The starting design was a nanobody of 112 residues, and its target was a bacterial ACT domain-containing protein. How the two sat together was uncertain, since the model could not place the nanobody with any confidence. Every structure and binding effect described here was computed, and none was measured. Residues are numbered sequentially along each chain, without an antibody numbering scheme.

Target sequence: MKLKQIVISIENSPTRLYNVIKAMGDAGINLRALNLVDTGAFGQLRLLVSDTAKARRILMEMSIPAFVNEVVATEIPDEPGSLANVMLPLLKAGIRIEFMYAYIGSSAGSAVMIFCFSDNDRAIEVLKENGIRILDATIFDIRE

Starting nanobody: EVQLVESGGGLVQAGGSLRLSCVASGITSSLKNMAWYRQPPGNERDWVATIDDEGTFYADSVKGRFTVSRDNAKNTLYLQMNSLEPEDTATYYCWDHNRMIWGQGTLVTVSS

Predicted starting complex, target first:
């Protein structure tokens, strides 16, 4: 019940970000979720896309190295305090959140968060035990 | 503390070969998403090769001449460089993507 996220390096090159986004669109690839991290010395663009293998192939053809990481998607109520309610059982289990970001999509009273945990398999168990819904690639219409 | 230490650089004549090593120390899990980069004198750091669980990938300028591999029993990443050319002269860096750390670099000089 894990999703495949593409990660690329975007060092000191403002046009690299644009070129990647442009290439994805030109190839008919939808961006389902994204996150840009810039630590000053190094930057990462994290992408959850409609066709992971195709996106990766395009990036490599552009000589832009692309990695694949595993992430967990959770559905949470779009209400005050809901994220804290998801986080509490993870905290109690000693599971850290390495990063997280929101999914791009329509919301019908729910939000979808993408997480990478210190132990994804253990986190999935904890989330399920606490009644938190985990979403898979078929719900997102993602070709992996 | 996690560190990446490259070695195997040096002076070599055009047409020659070198094998670079990158040893990871202070790690508790195997190497996964790894890459080689290089920085020619006075230029930007350029991607060379990537290895992960799905395969190996190369920049066009090194395809067919360079081979990346890893040995998880030794926590070591390798770059086999064949048919070296003067344009391959650079400091070569190991990158561990999951840990977001660089090695210190090893200098490769290819003379004509």
């Amino acid at each position: 019940m894990k999703l495949k996220q593409i990660v690329i390096s975007i060092e000191n090159s403002p046009t690299r970000l644009y070129n990647v986004i442009k290439a994805m669109g030109d190839a008919g690839i939808n961006l389902r979720a994204l996150n840009l991290v810039d630590t000053g010395a190094f930057g990462q663009l994290r992408l959850l896309v409609s066709d992971t293998a195709k996106a990766r192939r395009i990036l490599m053809e552009m000589s832009i190295p692309a990695f694949v990481n595993e992430v967990v998607a959770t559905e949470i109520p779009d209400e005050p305090g809901s994220l804290a309610n998801v986080m509490l059982p993870l905290l109690k289990a000693g599971i850290r959140i390495e990063f997280m970001y929101a999914y791009i999509g329509s919301s019908a009273g729910s939000a979808v968060m993408i997480f990478c945990f210190s132990d994804n398999d253990r986190a999935i168990e904890v989330l399920k035990e606490n009644g938190i819904r985990i979403l898979d690639a078929t719900i997102f219409d993602i070709r992996e | 503390e996690v560190q990446l230490v490259e070695s195997g650089g040096g002076l070599v004549q055009a047409g020659g070969s070198l094998r670079l090593s990158c040893v990871a120390s202070g790690i508790t899990s195997s190497l996964k998403n790894m890459a080689w980069y290089r920085q020619p004198p006075g230029n930007e750091r350029d991607w060379v090769a990537t290895i992960d669980d799905e395969g190996t990938f190369y920049a066009d300028s090194v395809k067919g001449r360079f081979t990346v591999s890893r040995d998880n029993a030794k926590n070591t990443l390798y770059l086999q460089m064949n048919s070296l050319e003067p344009e391959d002269t650079a400091t070569y860096y190991c990158w561990d993507h999951n840990r977001m750390i660089w090695g210190q670099g090893t200098l490769v000089t290819v003379s004509s």

Each mutant was built on the best design so far, called the baseline, and compared with it.

The first mutation, E54Q, removed the charge from the binder's Glu54 in CDR2, which had no reliable contacts to begin with. This mutant was predicted to bind about as strongly as the baseline and was not kept. Gln54 did hydrogen-bond to the target's Lys4 and lie against Lys4 and Val68, but that small foothold apparently added little.

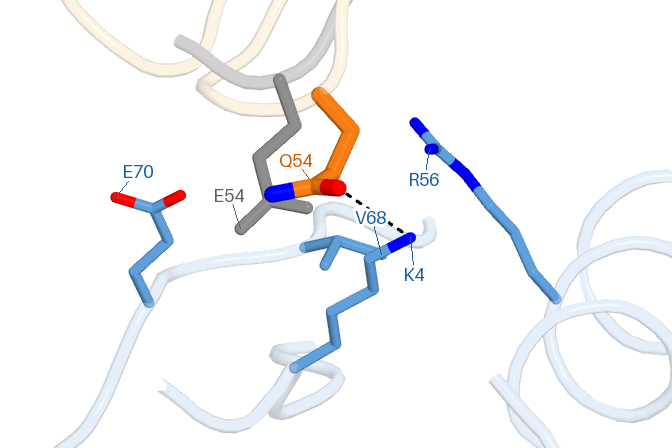
E54Q near target Lys4, Arg56, Val68 and Glu70, with the old binder laid onto the new pose, the old side chain gray, the new one orange and target residues blue. These views use one predicted model apiece and draw its polar contacts as dashes; the description keeps to bonds found in a majority of the models.

A35D put a carboxylate in place of Ala35 in CDR1, another binder residue with no known partner. Following this mutation, the modelled complex was less stable. The binding mode remained unresolved, so no contact explained the loss.

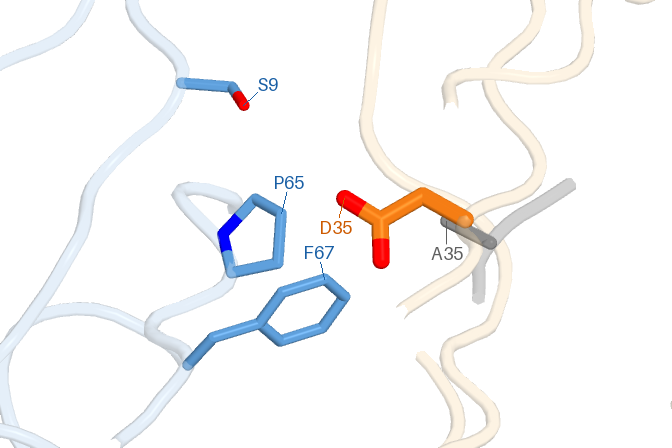
A35D with target Ser9, Pro65 and Phe67.

F57L swapped the ring of the binder's Phe57 in CDR2, also without defined contacts, for a branched chain. Predicted binding strength seemed level with the baseline, which stayed as it was. Neither version docked convincingly, so the tie said little about the position.

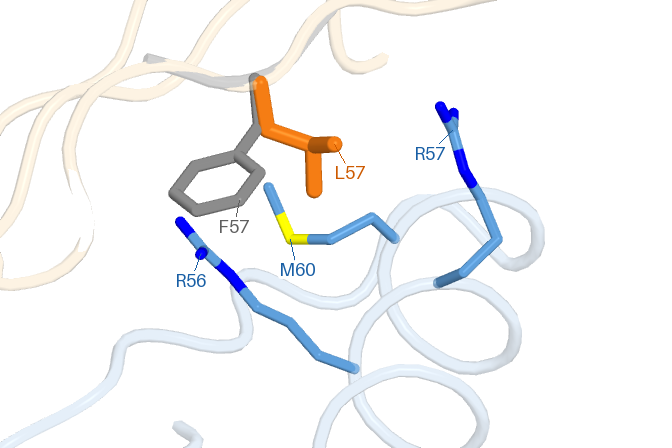
F57L near target Arg56, Arg57 and Met60, with the old binder laid onto the new pose.

T50F replaced the small, polar Thr50 in the binder's CDR2, whose partners were likewise uncertain, with an aromatic residue. This mutation greatly boosted predicted binding and gave a new baseline. The nanobody now had a credible pose, with Phe50 resting on the target's Met60, Pro65, Ala66 and Phe67. These form a hydrophobic patch spanning a helix, a loop and a strand, and covering it with a broad ring probably anchored the binder.

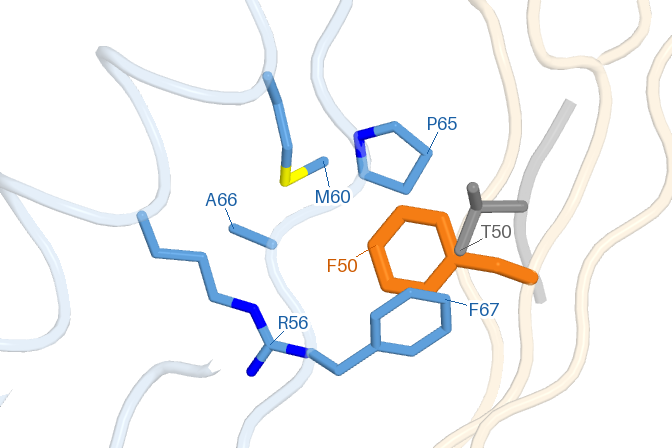
T50F with target Arg56, Met60, Pro65, Ala66 and Phe67.

H97F changed the binder's His97 in CDR3, which lay against the target's Val7, Ile8, Ser9, Gln44 and Phe67 and made a backbone hydrogen bond to Gln44. The mutant was expected to bind more weakly than the baseline. Phe97 touched Ile8, Ser9, Pro65 and Phe67 but let go of Val7 and Gln44. Elsewhere, the binder's Trp95 and Trp102 picked up target Ser9 and Phe42, respectively, while its Phe50 left Met60 and its Asn33 and Asp52 lost hydrogen bonds. The larger, nonpolar ring seems to have shifted the whole binder.

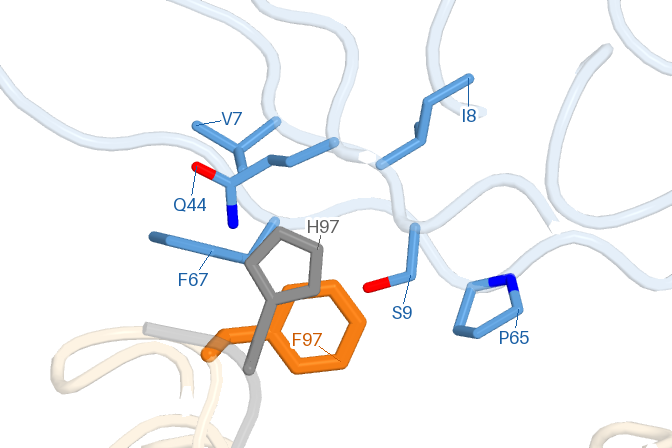
H97F with target Val7, Ile8, Ser9, Gln44, Pro65 and Phe67.

D52E lengthened the binder's Asp52 in CDR2 by one carbon. Asp52 formed a salt bridge with the target's Arg56, touched Phe67 and Val68, and hydrogen-bonded to the Val68 backbone. With this change, the computed complex was far less stable, and the model could no longer settle on a pose. The charge was unchanged, so reach was the likely problem: aspartate could satisfy both the arginine and the backbone, where glutamate may have overshot.

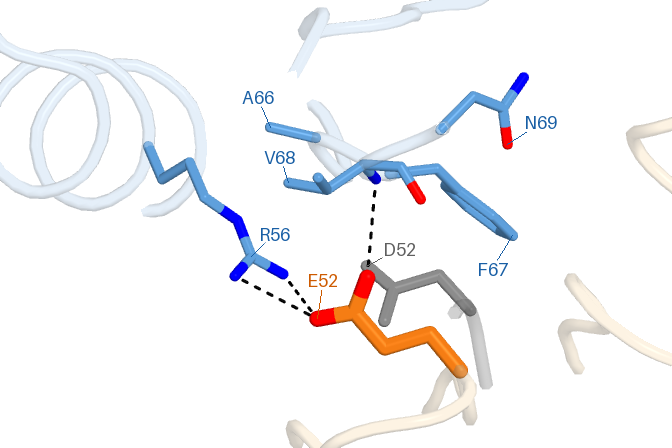
D52E with target Arg56, Ala66, Phe67, Val68 and Asn69.

F57L was then tried on the baseline carrying Phe50, where the binder's Phe57 leaned on Arg56 and Met60 of the target helix. Predicted binding strength was far lower than for the baseline, and the docking became unreliable. A flat ring can lie along arginine and methionine side chains in a way that leucine may not match. The earlier tie probably arose because there was no settled interface to disrupt.

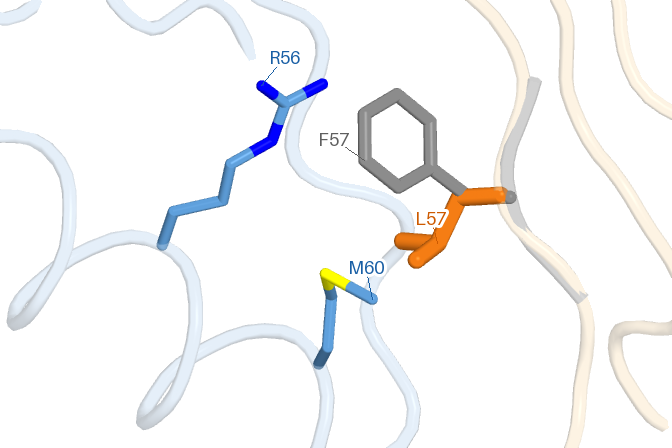
F57L near target Arg56 and Met60, with the mutant laid onto the earlier design's pose.

F50I kept binder position 50 hydrophobic but removed the ring that covered target Met60, Pro65, Ala66 and Phe67. This mutation reduced predicted binding. Ile50 held on to all of these except Ala66. The binder's Ala35 gained contact with Phe67, but its Asp53 lost a hydrogen bond to Asn69 and its Glu54 a salt bridge to Arg56. Isoleucine probably filled the patch less completely.

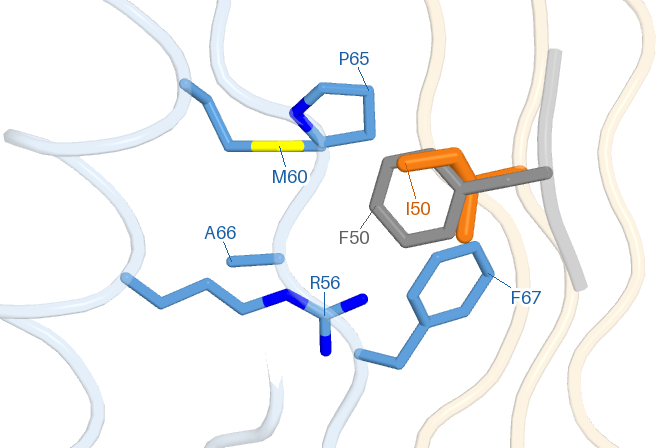
F50I with target Arg56, Met60, Pro65, Ala66 and Phe67.

E54F replaced the binder's Glu54, which by now touched target Lys4 and Val68 and formed salt bridges with Lys4 and Arg56. This mutant was predicted to bind more strongly and became the baseline. Phe54 lay across Lys4, Val68 and Glu70, while the salt bridges disappeared along with the hydrogen bond from binder Asp53 to target Asn69. Exposed salt bridges often contribute little, and burying valine and the carbon stems of lysine and glutamate may have been worth more.

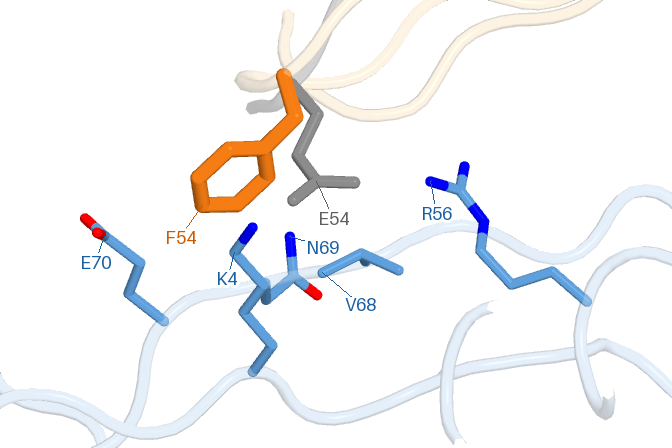
E54F with target Lys4, Arg56, Val68, Asn69 and Glu70.

F50T restored the original threonine in place of the binder's Phe50, which still sat on target Met60, Pro65, Ala66 and Phe67. Following this reversal, the modelled complex was much less stable. Thr50 reached only Phe67, and binder Asp46 lost its hydrogen bond to target Ser63. Evidently Phe54 could not make up for leaving the hydrophobic patch largely uncovered.

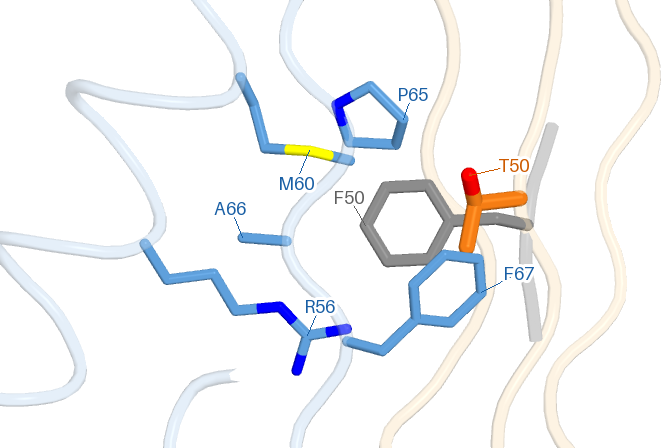
F50T with target Arg56, Met60, Pro65, Ala66 and Phe67.

F57G removed the binder side chain that rested on target Arg56 and Met60. Computed binding strength was lower than for the baseline. Gly57 only grazed Met60, and the binder's framework loosened too: Tyr37 lost Pro65, Asp46 lost Ser63 and Trp47 lost Met60. The ring may therefore help seat the neighboring framework. Glycine's setback was smaller than leucine's, hinting that leucine fitted poorly beyond simply being smaller than phenylalanine.

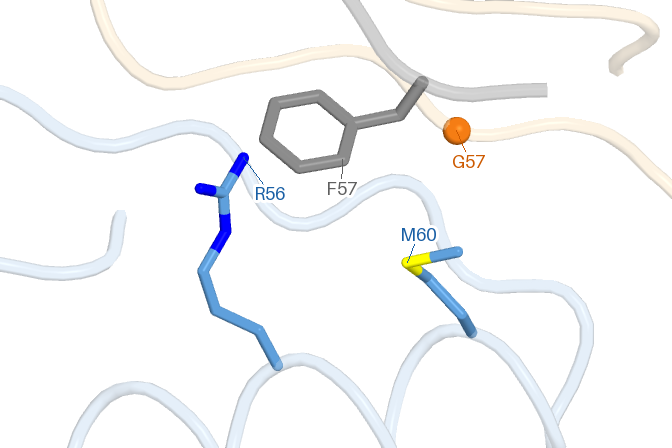
F57G with target Arg56 and Met60.

I51L rearranged the branching of the binder's Ile51 in CDR2, which only brushed target Phe67. This mutation left predicted binding essentially unaltered and was not carried forward. Leu51 was just as marginal, as might be expected for a side chain that probably faces the nanobody's core.

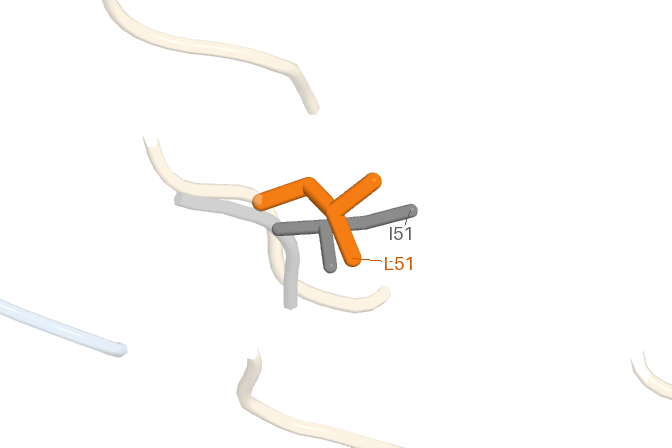
I51L, with no target residue close enough to be drawn.

F57Y added a hydroxyl to the binder ring lying on target Arg56 and Met60. The mutant was expected to bind about as strongly as the baseline, so Phe57 stayed. Tyr57 remained against Arg56 and hydrogen-bonded to it, but no longer touched Met60. The gain and loss may have cancelled, and the result supported a preference for an aromatic ring here.

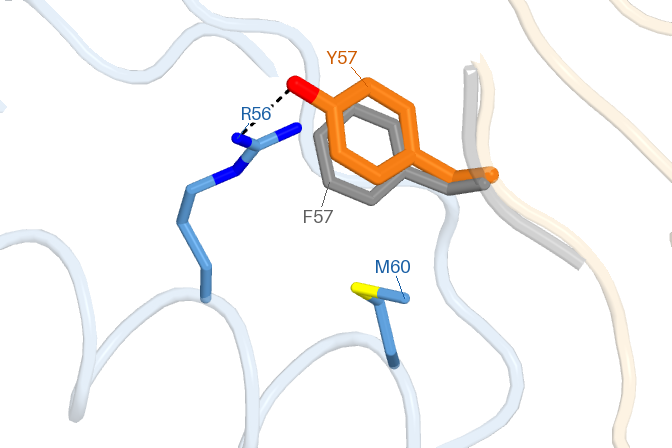
F57Y with target Arg56 and Met60.

N98D introduced a negative charge at the binder's Asn98 in CDR3, which made only glancing contact with target Gln44. Following this mutation, the predicted complex was more stable, and the mutant became the baseline. Asp98 itself was no more engaged, but the neighboring His97 gained hydrogen bonds to the side chain and backbone of target Ser9. The benefit was probably indirect, perhaps from a better-positioned loop or histidine.

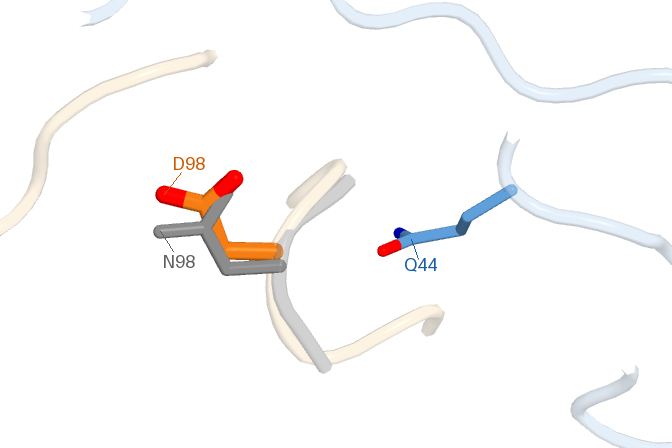
N98D with target Gln44.

F57L was revisited with Phe54 and Asp98 in place and the binder's Phe57 still against target Arg56 and Met60. Predicted binding strength fell far below the baseline, and again no dependable pose emerged. The gains elsewhere had apparently not relieved the need for a ring on this helix.

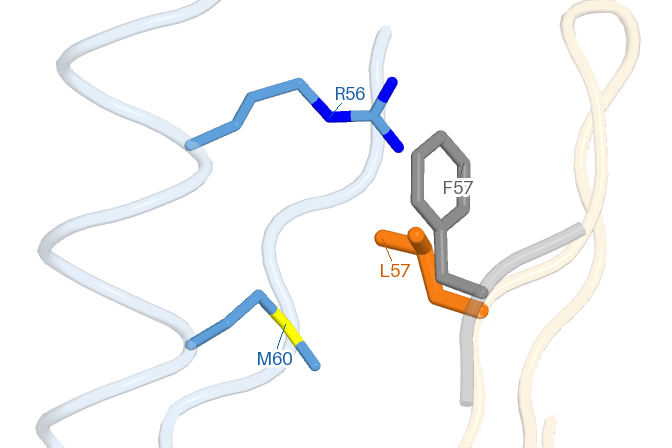
F57L with target Arg56 and Met60.

The best design overall carried T50F, E54F and N98D. It was predicted to bind far better than the starting nanobody, although its interface was modelled with only moderate confidence.

Final nanobody: EVQLVESGGGLVQAGGSLRLSCVASGITSSLKNMAWYRQPPGNERDWVAFIDDFGTFYADSVKGRFTVSRDNAKNTLYLQMNSLEPEDTATYYCWDHDRMIWGQGTLVTVSS

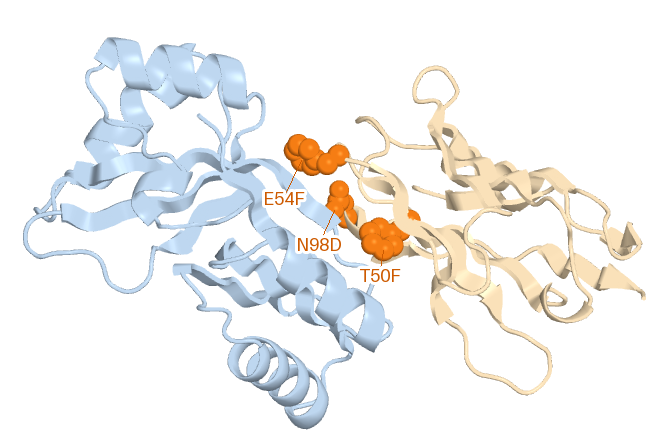
The whole final complex, with the target pale blue, the binder pale orange and the side chains that differ from the start as orange spheres.

For this target, the predictions favor covering the hydrophobic patch at Met60, Pro65, Ala66 and Phe67 above all. Phenylalanine at binder position 50 did this best, with framework Tyr37 and Trp47 alongside. They also favor phenylalanine or tyrosine at binder position 57 against the target's Arg56, and phenylalanine over glutamate at position 54, across target Lys4, Val68 and Glu70.

The favored polar contacts depend on fit: a short aspartate at binder position 52 for target Arg56 and the Val68 backbone, and histidine at 97 for target Ser9 and Gln44, with aspartate beside it at 98. Binder Asn33, Asp46 and Met100 completed the modelled interface, meeting target Asn69, Ser63 and Phe42, respectively, though they were never varied.

The predictions argue against a smaller side chain at binder position 50, glutamate at 52, leucine or glycine at 57, phenylalanine at 97 and, on the weaker evidence of an unsettled pose, aspartate at 35.